Nanobody variants against a superoxide dismutase from Aeromonadales

Target superoxide dismutase: MSFAITPLKFEKTAVPFLSENTFNFHHGKHFQTYIDTANKLVAGTDYEGKTLEEIITTASGPLFNNAAQAWNHAFYFNCIGTAKKEVPAKLLELINANFDSFESFAEKFIASATTNFGSGWTWLVQTGPNFLKIVNTSNAGNPMVDGFTPLLTVDVWEHAYYLDYQNRRADYLKDFVEYIDWEFVASNLK

Starting nanobody: DVQLQESGGGSVQAGGSLTLSCTASGLVSRIDVMGWYRQAPGKERELIATIFTGGIALYKDSVQGRFIITRDNTGDNTKSTVTLQMNRLKPEDTAVYYCNTWARSLGKNTWGQGTRVTVSS

Predicted structure:
Amino acid sequence: MSFAITPLKFEKTAVPFLSENTFNFHHGKHFQTYIDTANKLVAGTDYEGKTLEEIITTASGPLFNNAAQAWNHAFYFNCIGTAKKEVPAKLLELINANFDSFESFAEKFIASATTNFGSGWTWLVQTGPNFLKIVNTSNAGNPMVDGFTPLLTVDVWEHAYYLDYQNRRADYLKDFVEYIDWEFVASNLK
Amino acid sequence: DVQLQESGGGSVQAGGSLTLSCTASGLVSRIDVMGWYRQAPGKERELIATIFTGGIALYKDSVQGRFIITRDNTGDNTKSTVTLQMNRLKPEDTAVYYCNTWARSLGKNTWGQGTRVTVSS
């Protein structure tokens, strides 16, 4: 079994805040490289036939790094929408219960992602039936290793936004939040 | 902190090539991004090529396929050199070219002095 790149669910020109060239690189080259490397690393090992999720929760070293980055990028691209959307009622109820309001959640998420030291990811995760949390991971880190359910992620590696925003990470994050595909995010709830 | 020293530039006929060089010194291990911007007469300064830790390079459409950015850190953790090889130059490439570094942990956006490139028809 080989891992394959997940196609974008939108045209590369359809996302208002990221350029086509950012997607040509980030999806077309960078994500593909993690897929290719993960396939090479599993070949001839006990991990052949395992899913990326199984590898993320059991492996270490280069195999973990490449499998997690492949999974993280696929998930990130699915979080991106082409239009502003409302948060589905069930998810909004949980956001309000855990963060007081959507506005408070958005401020905390952006602040956490802006100050995420180095390269990495910022996540909204479900930690229990009625509990949500914002967590940061460094590099290839993924919250499934702690038993959390990922709902939303944003890539804060510089290459995700630098062509369009340069060092203005906070501006990238404000625009990202405006174009989250909330239906995808809500679909991840357990 | 980070200091930049640029070199290269000059005048060339359309279709020709030039290489720009920028050497960063000081806290070079803290640099997350190095890149080249240009400012044509009467235009705003624009990022045209950038290179990240790990050697990943990105380009604006106007230079994609003609310009190559590379970064060399080998053997000397006190210096990092980024080069911009500019091929198949066009008159619209005429601009002042600026080296830039971004060090997120220092909050430091450092600029070179600028290097003029003139491309004649």

The site on the target comprises helical residues N21, F25, H30, E158, H159, Y162, L163 and R169, and loop residues N116, F117, G118, Q166 and N167. Numbering is sequential along each chain, including the nanobody. All structures and binding effects here are computed estimates that only experiments could confirm. Each variant is made from, and compared with, the best design so far, called the incumbent.

1. Carrying V33K/F52R/S105Y, the binder is predicted to bind far worse than the starting design, and has no reliable docking position. Binder V33 (CDR1) and F52 (CDR2) originally rest against target E158 and Y162, while S105 (CDR3) has no stable contact. Long, charged side chains may suit that snug patch poorly, but no single change can be blamed.

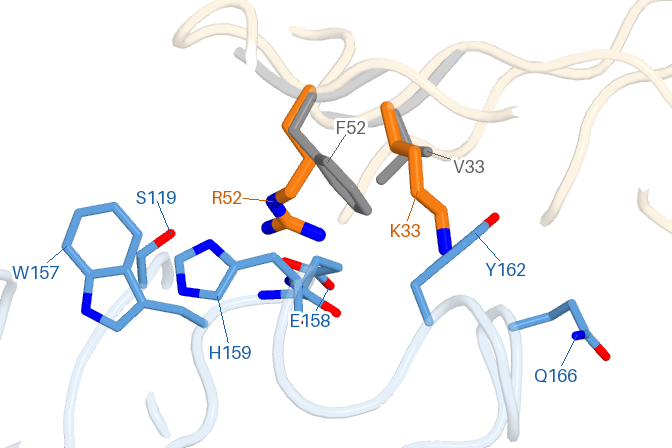
V33K and F52R, overlaid on the earlier pose near target E158, H159 and Y162, with old side chains gray, new ones orange and target residues blue. Each close-up shows one of several predicted models, with close polar atoms joined by dashes; some don't hold up in repeat predictions, and the text doesn't count them.

2. F52Y yields a binder predicted to grip the target far less firmly, again without a dependable pose. The phenylalanine lies against target E158, H159 and Y162. Tyrosine adds only a hydroxyl, which suggests that this spot lacks room or a partner for a polar group.

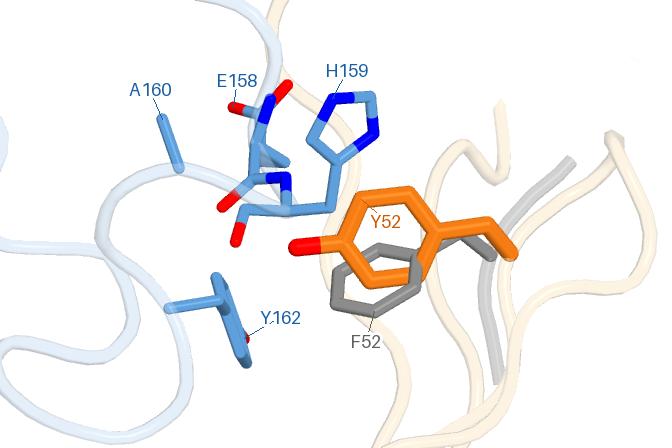
F52Y, overlaid on the earlier pose beside target E158, H159 and Y162.

3. N109T seems not to matter for predicted binding and is not kept. At this CDR3 position, asparagine and threonine both merely graze target N167, so there is little to gain or lose.

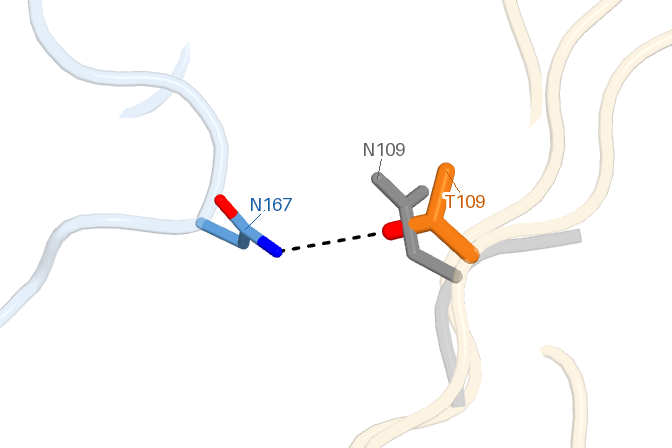
N109T beside target N167.

4. The modelled interface with Y59D is likely far better, and this variant becomes the incumbent. Both residues at this CDR2 position make a backbone hydrogen bond to target N21, so the gains arise nearby. Binder L58 now reaches target H159, K60 hydrogen-bonds to the backbone of target L163, and D61 adds a backbone hydrogen bond to N21. Replacing the bulky ring may let this stretch sit closer to the target.

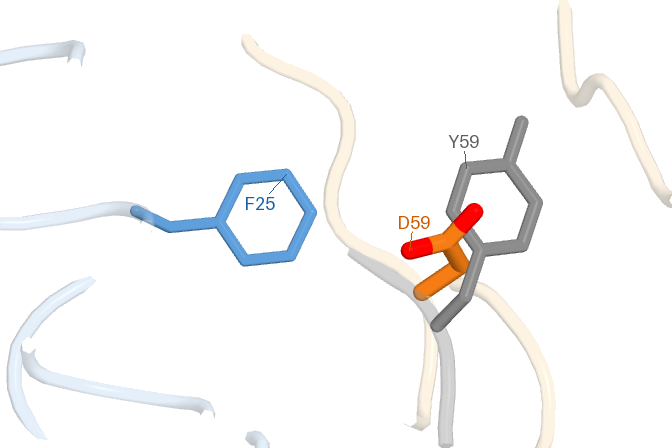
Y59D with target F25.

5. With S105W, the binder is predicted to bind far worse, and no credible pose emerges. The serine has no lasting contact with the target, so lost contacts cannot explain this. A large ring may crowd the interface or disturb the shape of CDR3.

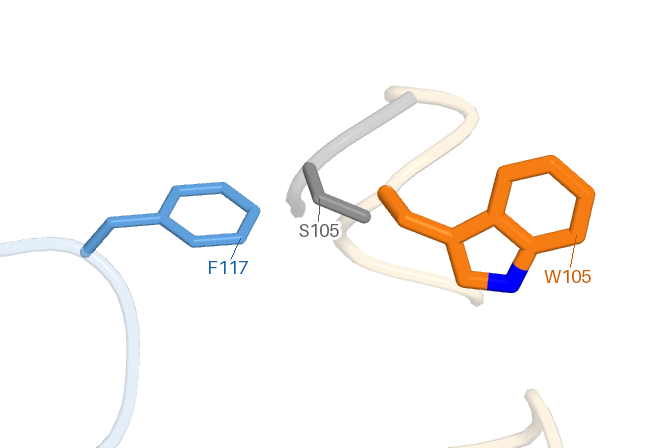
S105W with target F117.

6. L58M gives a binder expected to grip more firmly, and it becomes the incumbent. Like leucine, this CDR2 methionine nestles against target F25, H159 and L163, and its flexible, unbranched chain may fit them better. CDR3 also adjusts: binder W102 gains a hydrogen bond to target E158, and binder R104 leaves target G118 to bond with Y161 and the backbone of N167.

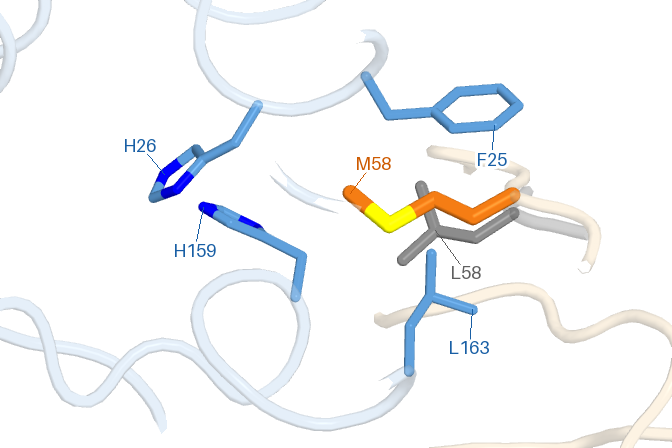
L58M among target F25, H159 and L163.

7. R104E seems to hurt predicted binding and is dropped. The CDR3 arginine forms a salt bridge with target E158 but sits near the like-charged R169. Glutamate reverses this, pairing with R169 and lying close to E158. It still touches target F117 and bonds to the G118 backbone, but gives up the bonds to Y161 and N167. Hydrogen bonds from binder D61 to target N21 and binder W102 to target E158 also disappear, so the cost may lie partly elsewhere.

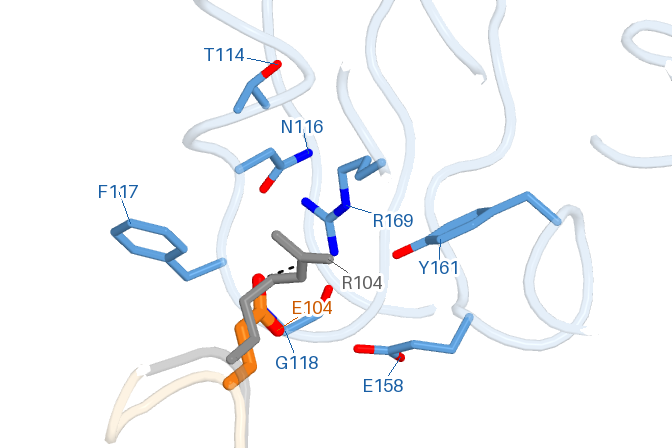
R104E among target F117, G118, E158, Y161 and R169.

8. The computed interface with R104K is likely worse than the incumbent's. Lysine keeps the salt bridge to target E158 and bonds to the F117 backbone, but loses arginine's bonds to Y161 and N167. Binder D61 loses its backbone bond to target N21, and W102 its bond to target E158. Positive charge alone apparently does not reproduce arginine's contribution.

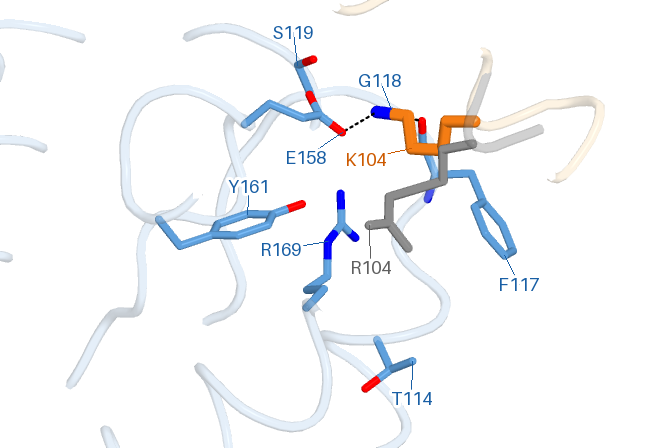
R104K among target F117, E158, Y161 and R169.

9. Carrying T50I/A57S/N109D, the binder is predicted to bind far worse. In CDR2, I50 presses on target Y162 and L163, which threonine only brushes, while position 57 stays marginal to target F25. In CDR3, D109 gains a hydrogen bond to target N167. However, binder D61 loosens its hold on target N21, and W102 loses its bond to target E158. These losses may outweigh the new contacts, though the change responsible is not isolated.

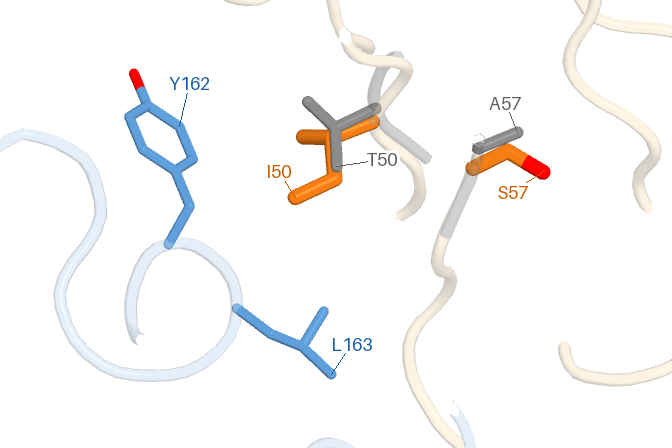
T50I and A57S with target Y162 and L163.

10. N100D yields a binder predicted to hold the target less firmly. This CDR3 position only skims target Y162 before and after. Binder N109 gains a hydrogen bond to target N167, but binder D61 loses its hydrogen bonds and packing with target N21. The added charge may therefore act indirectly, by shifting how the binder sits.

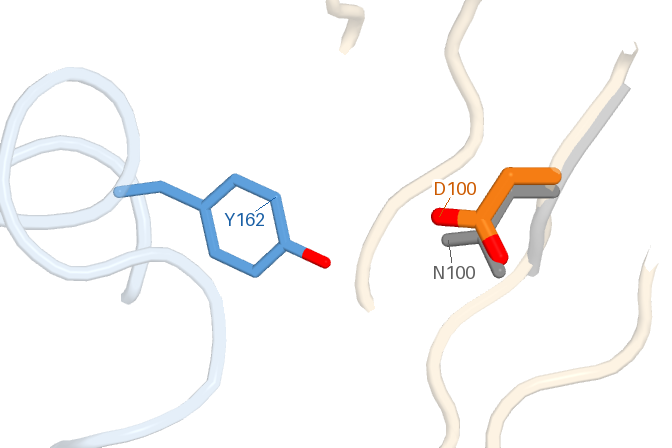
N100D beside target Y162.

11. V33A/T50V/R104E seems to help predicted binding, and all three changes enter the incumbent. A33 keeps valine's contact with target Y162 but no longer touches E158. V50 rests on Y162, where threonine made only slight contact. E104 trades arginine's partners just as in variant 7, bridging to target R169. Binder W102 again loses its bond to target E158, but D61 now keeps hold of target N21, and M58 reaches target H30. Since R104E alone is unfavorable, the gain presumably comes from the other changes or from the combination.

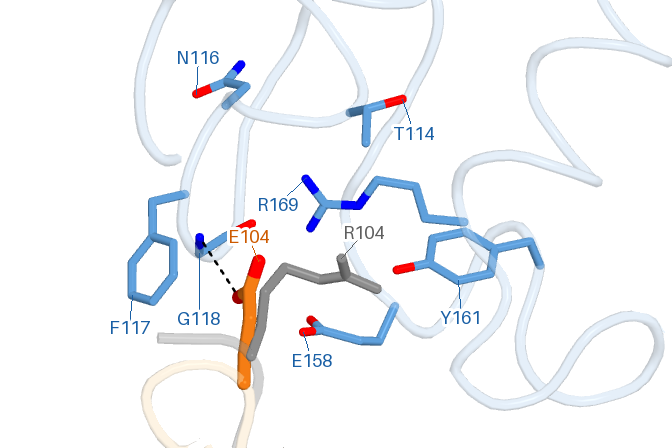
R104E among target F117, G118, E158 and R169.

12. The modelled interface with A57L/M58V/S105K is likely far worse, with no trustworthy pose. In the incumbent, M58 spans target F25, H30, H159 and L163, a reach that a short, branched valine probably lacks. A57 and S105 contribute little contact, but enlarging either could also be responsible.

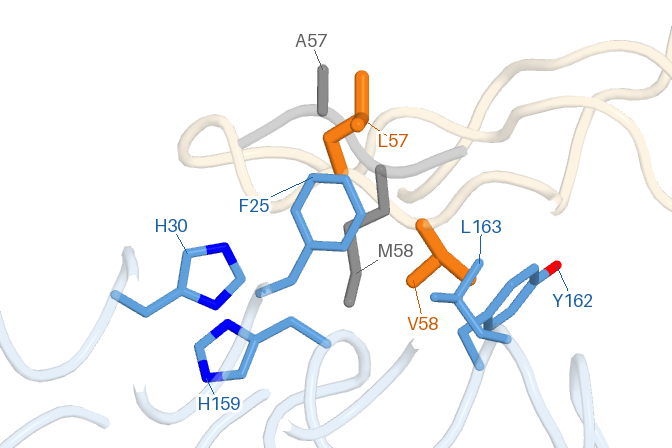
M58V and A57L, overlaid on the earlier pose near target F25, H30, H159 and L163.

13. With N100R, the binder is predicted to bind far worse and finds no settled pose. The asparagine hardly meets target Y162, so its contacts explain little. Taken with N100D, the result suggests that this position tolerates charge of either sign poorly.

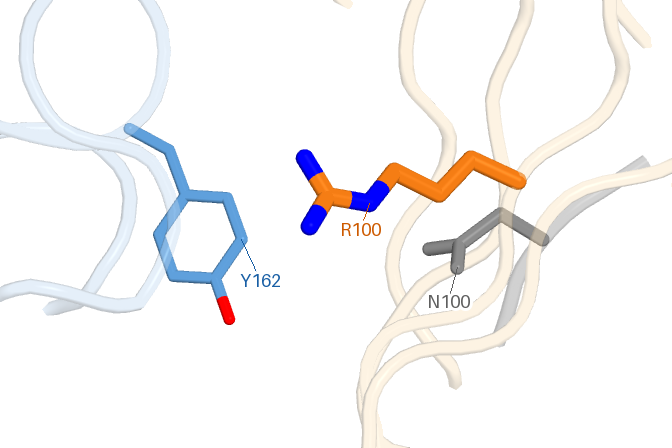
N100R beside target Y162.

14. A33V/F52L/S105V yields a binder expected to grip about as firmly, so the incumbent stands. V33 touches target Y162 as alanine does, L52 covers target E158, H159 and Y162 as phenylalanine does, and V105, like serine, makes no stable contact. Binder I56 loses contact with target H159. Position 52 appears to accept a non-aromatic hydrophobic side chain, at least in this combination.

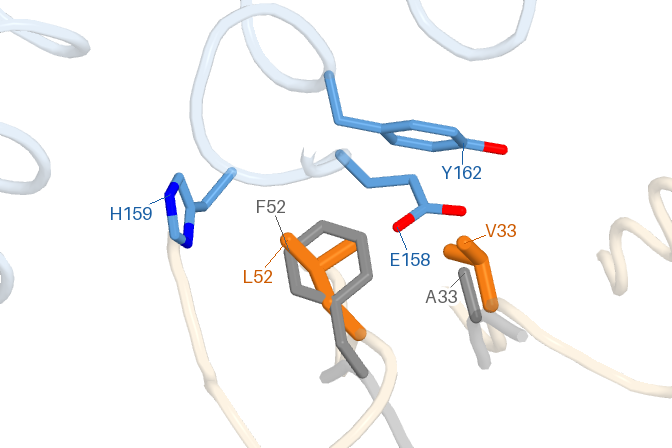
F52L and A33V beside target E158, H159 and Y162.

15. W102Y/E104Y/S105R seems to hurt predicted binding severely and is not kept. In CDR3, Y102 retains tryptophan's contact with target N167 but loses Y162. Y104 hydrogen-bonds to target R169 and the T114 backbone, at the cost of glutamate's salt bridge and its bond to G118. R105 newly touches target F117. The lost ring packing, lost salt bridge and added bulk are all plausible causes.

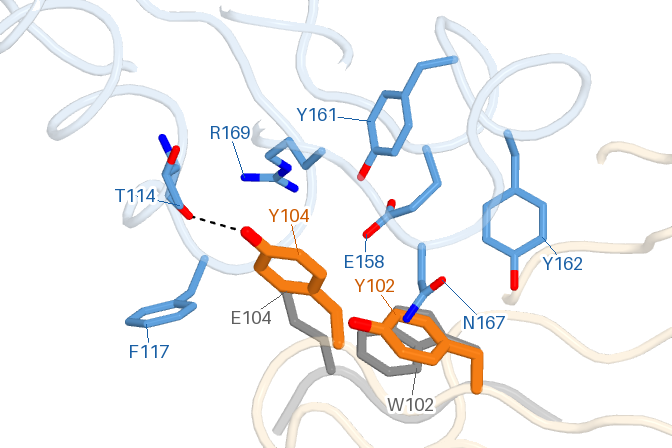
E104Y and W102Y among target T114, F117, Y162, N167 and R169.

The best design overall is variant 11, which carries V33A/T50V/L58M/Y59D/R104E. It has a confidently modelled interface and is predicted to bind far better than the starting nanobody.

Final nanobody: DVQLQESGGGSVQAGGSLTLSCTASGLVSRIDAMGWYRQAPGKERELIAVIFTGGIAMDKDSVQGRFIITRDNTGDNTKSTVTLQMNRLKPEDTAVYYCNTWAESLGKNTWGQGTRVTVSS

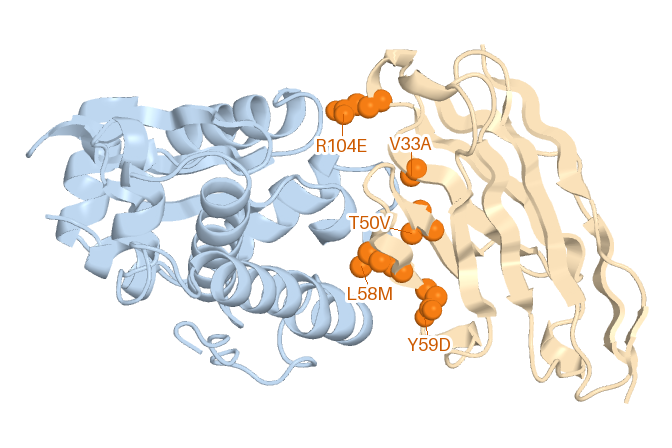
The whole final complex, with the target pale blue, the binder pale orange and side chains that differ from the start as orange spheres.

Against this target, the predictions favor nonpolar cover for target Y162, supplied by alanine or valine at binder position 33, valine at 50, phenylalanine or possibly leucine at 52, and tryptophan at 102. They favor methionine at binder 58, across target F25, H30, H159 and L163. Aspartate is preferred to tyrosine at binder 59, with neighboring K60 bonded to target L163 and D61 to target N21.

Binder position 104 lies between the opposite charges of target E158 and R169. Arginine beats lysine and glutamate as a single choice, while glutamate features in the best design alongside A33 and V50. The predictions disfavor tyrosine at binder 52, charge at 100 and bulk at 105, as well as new contacts that come at the expense of the hold on target N21.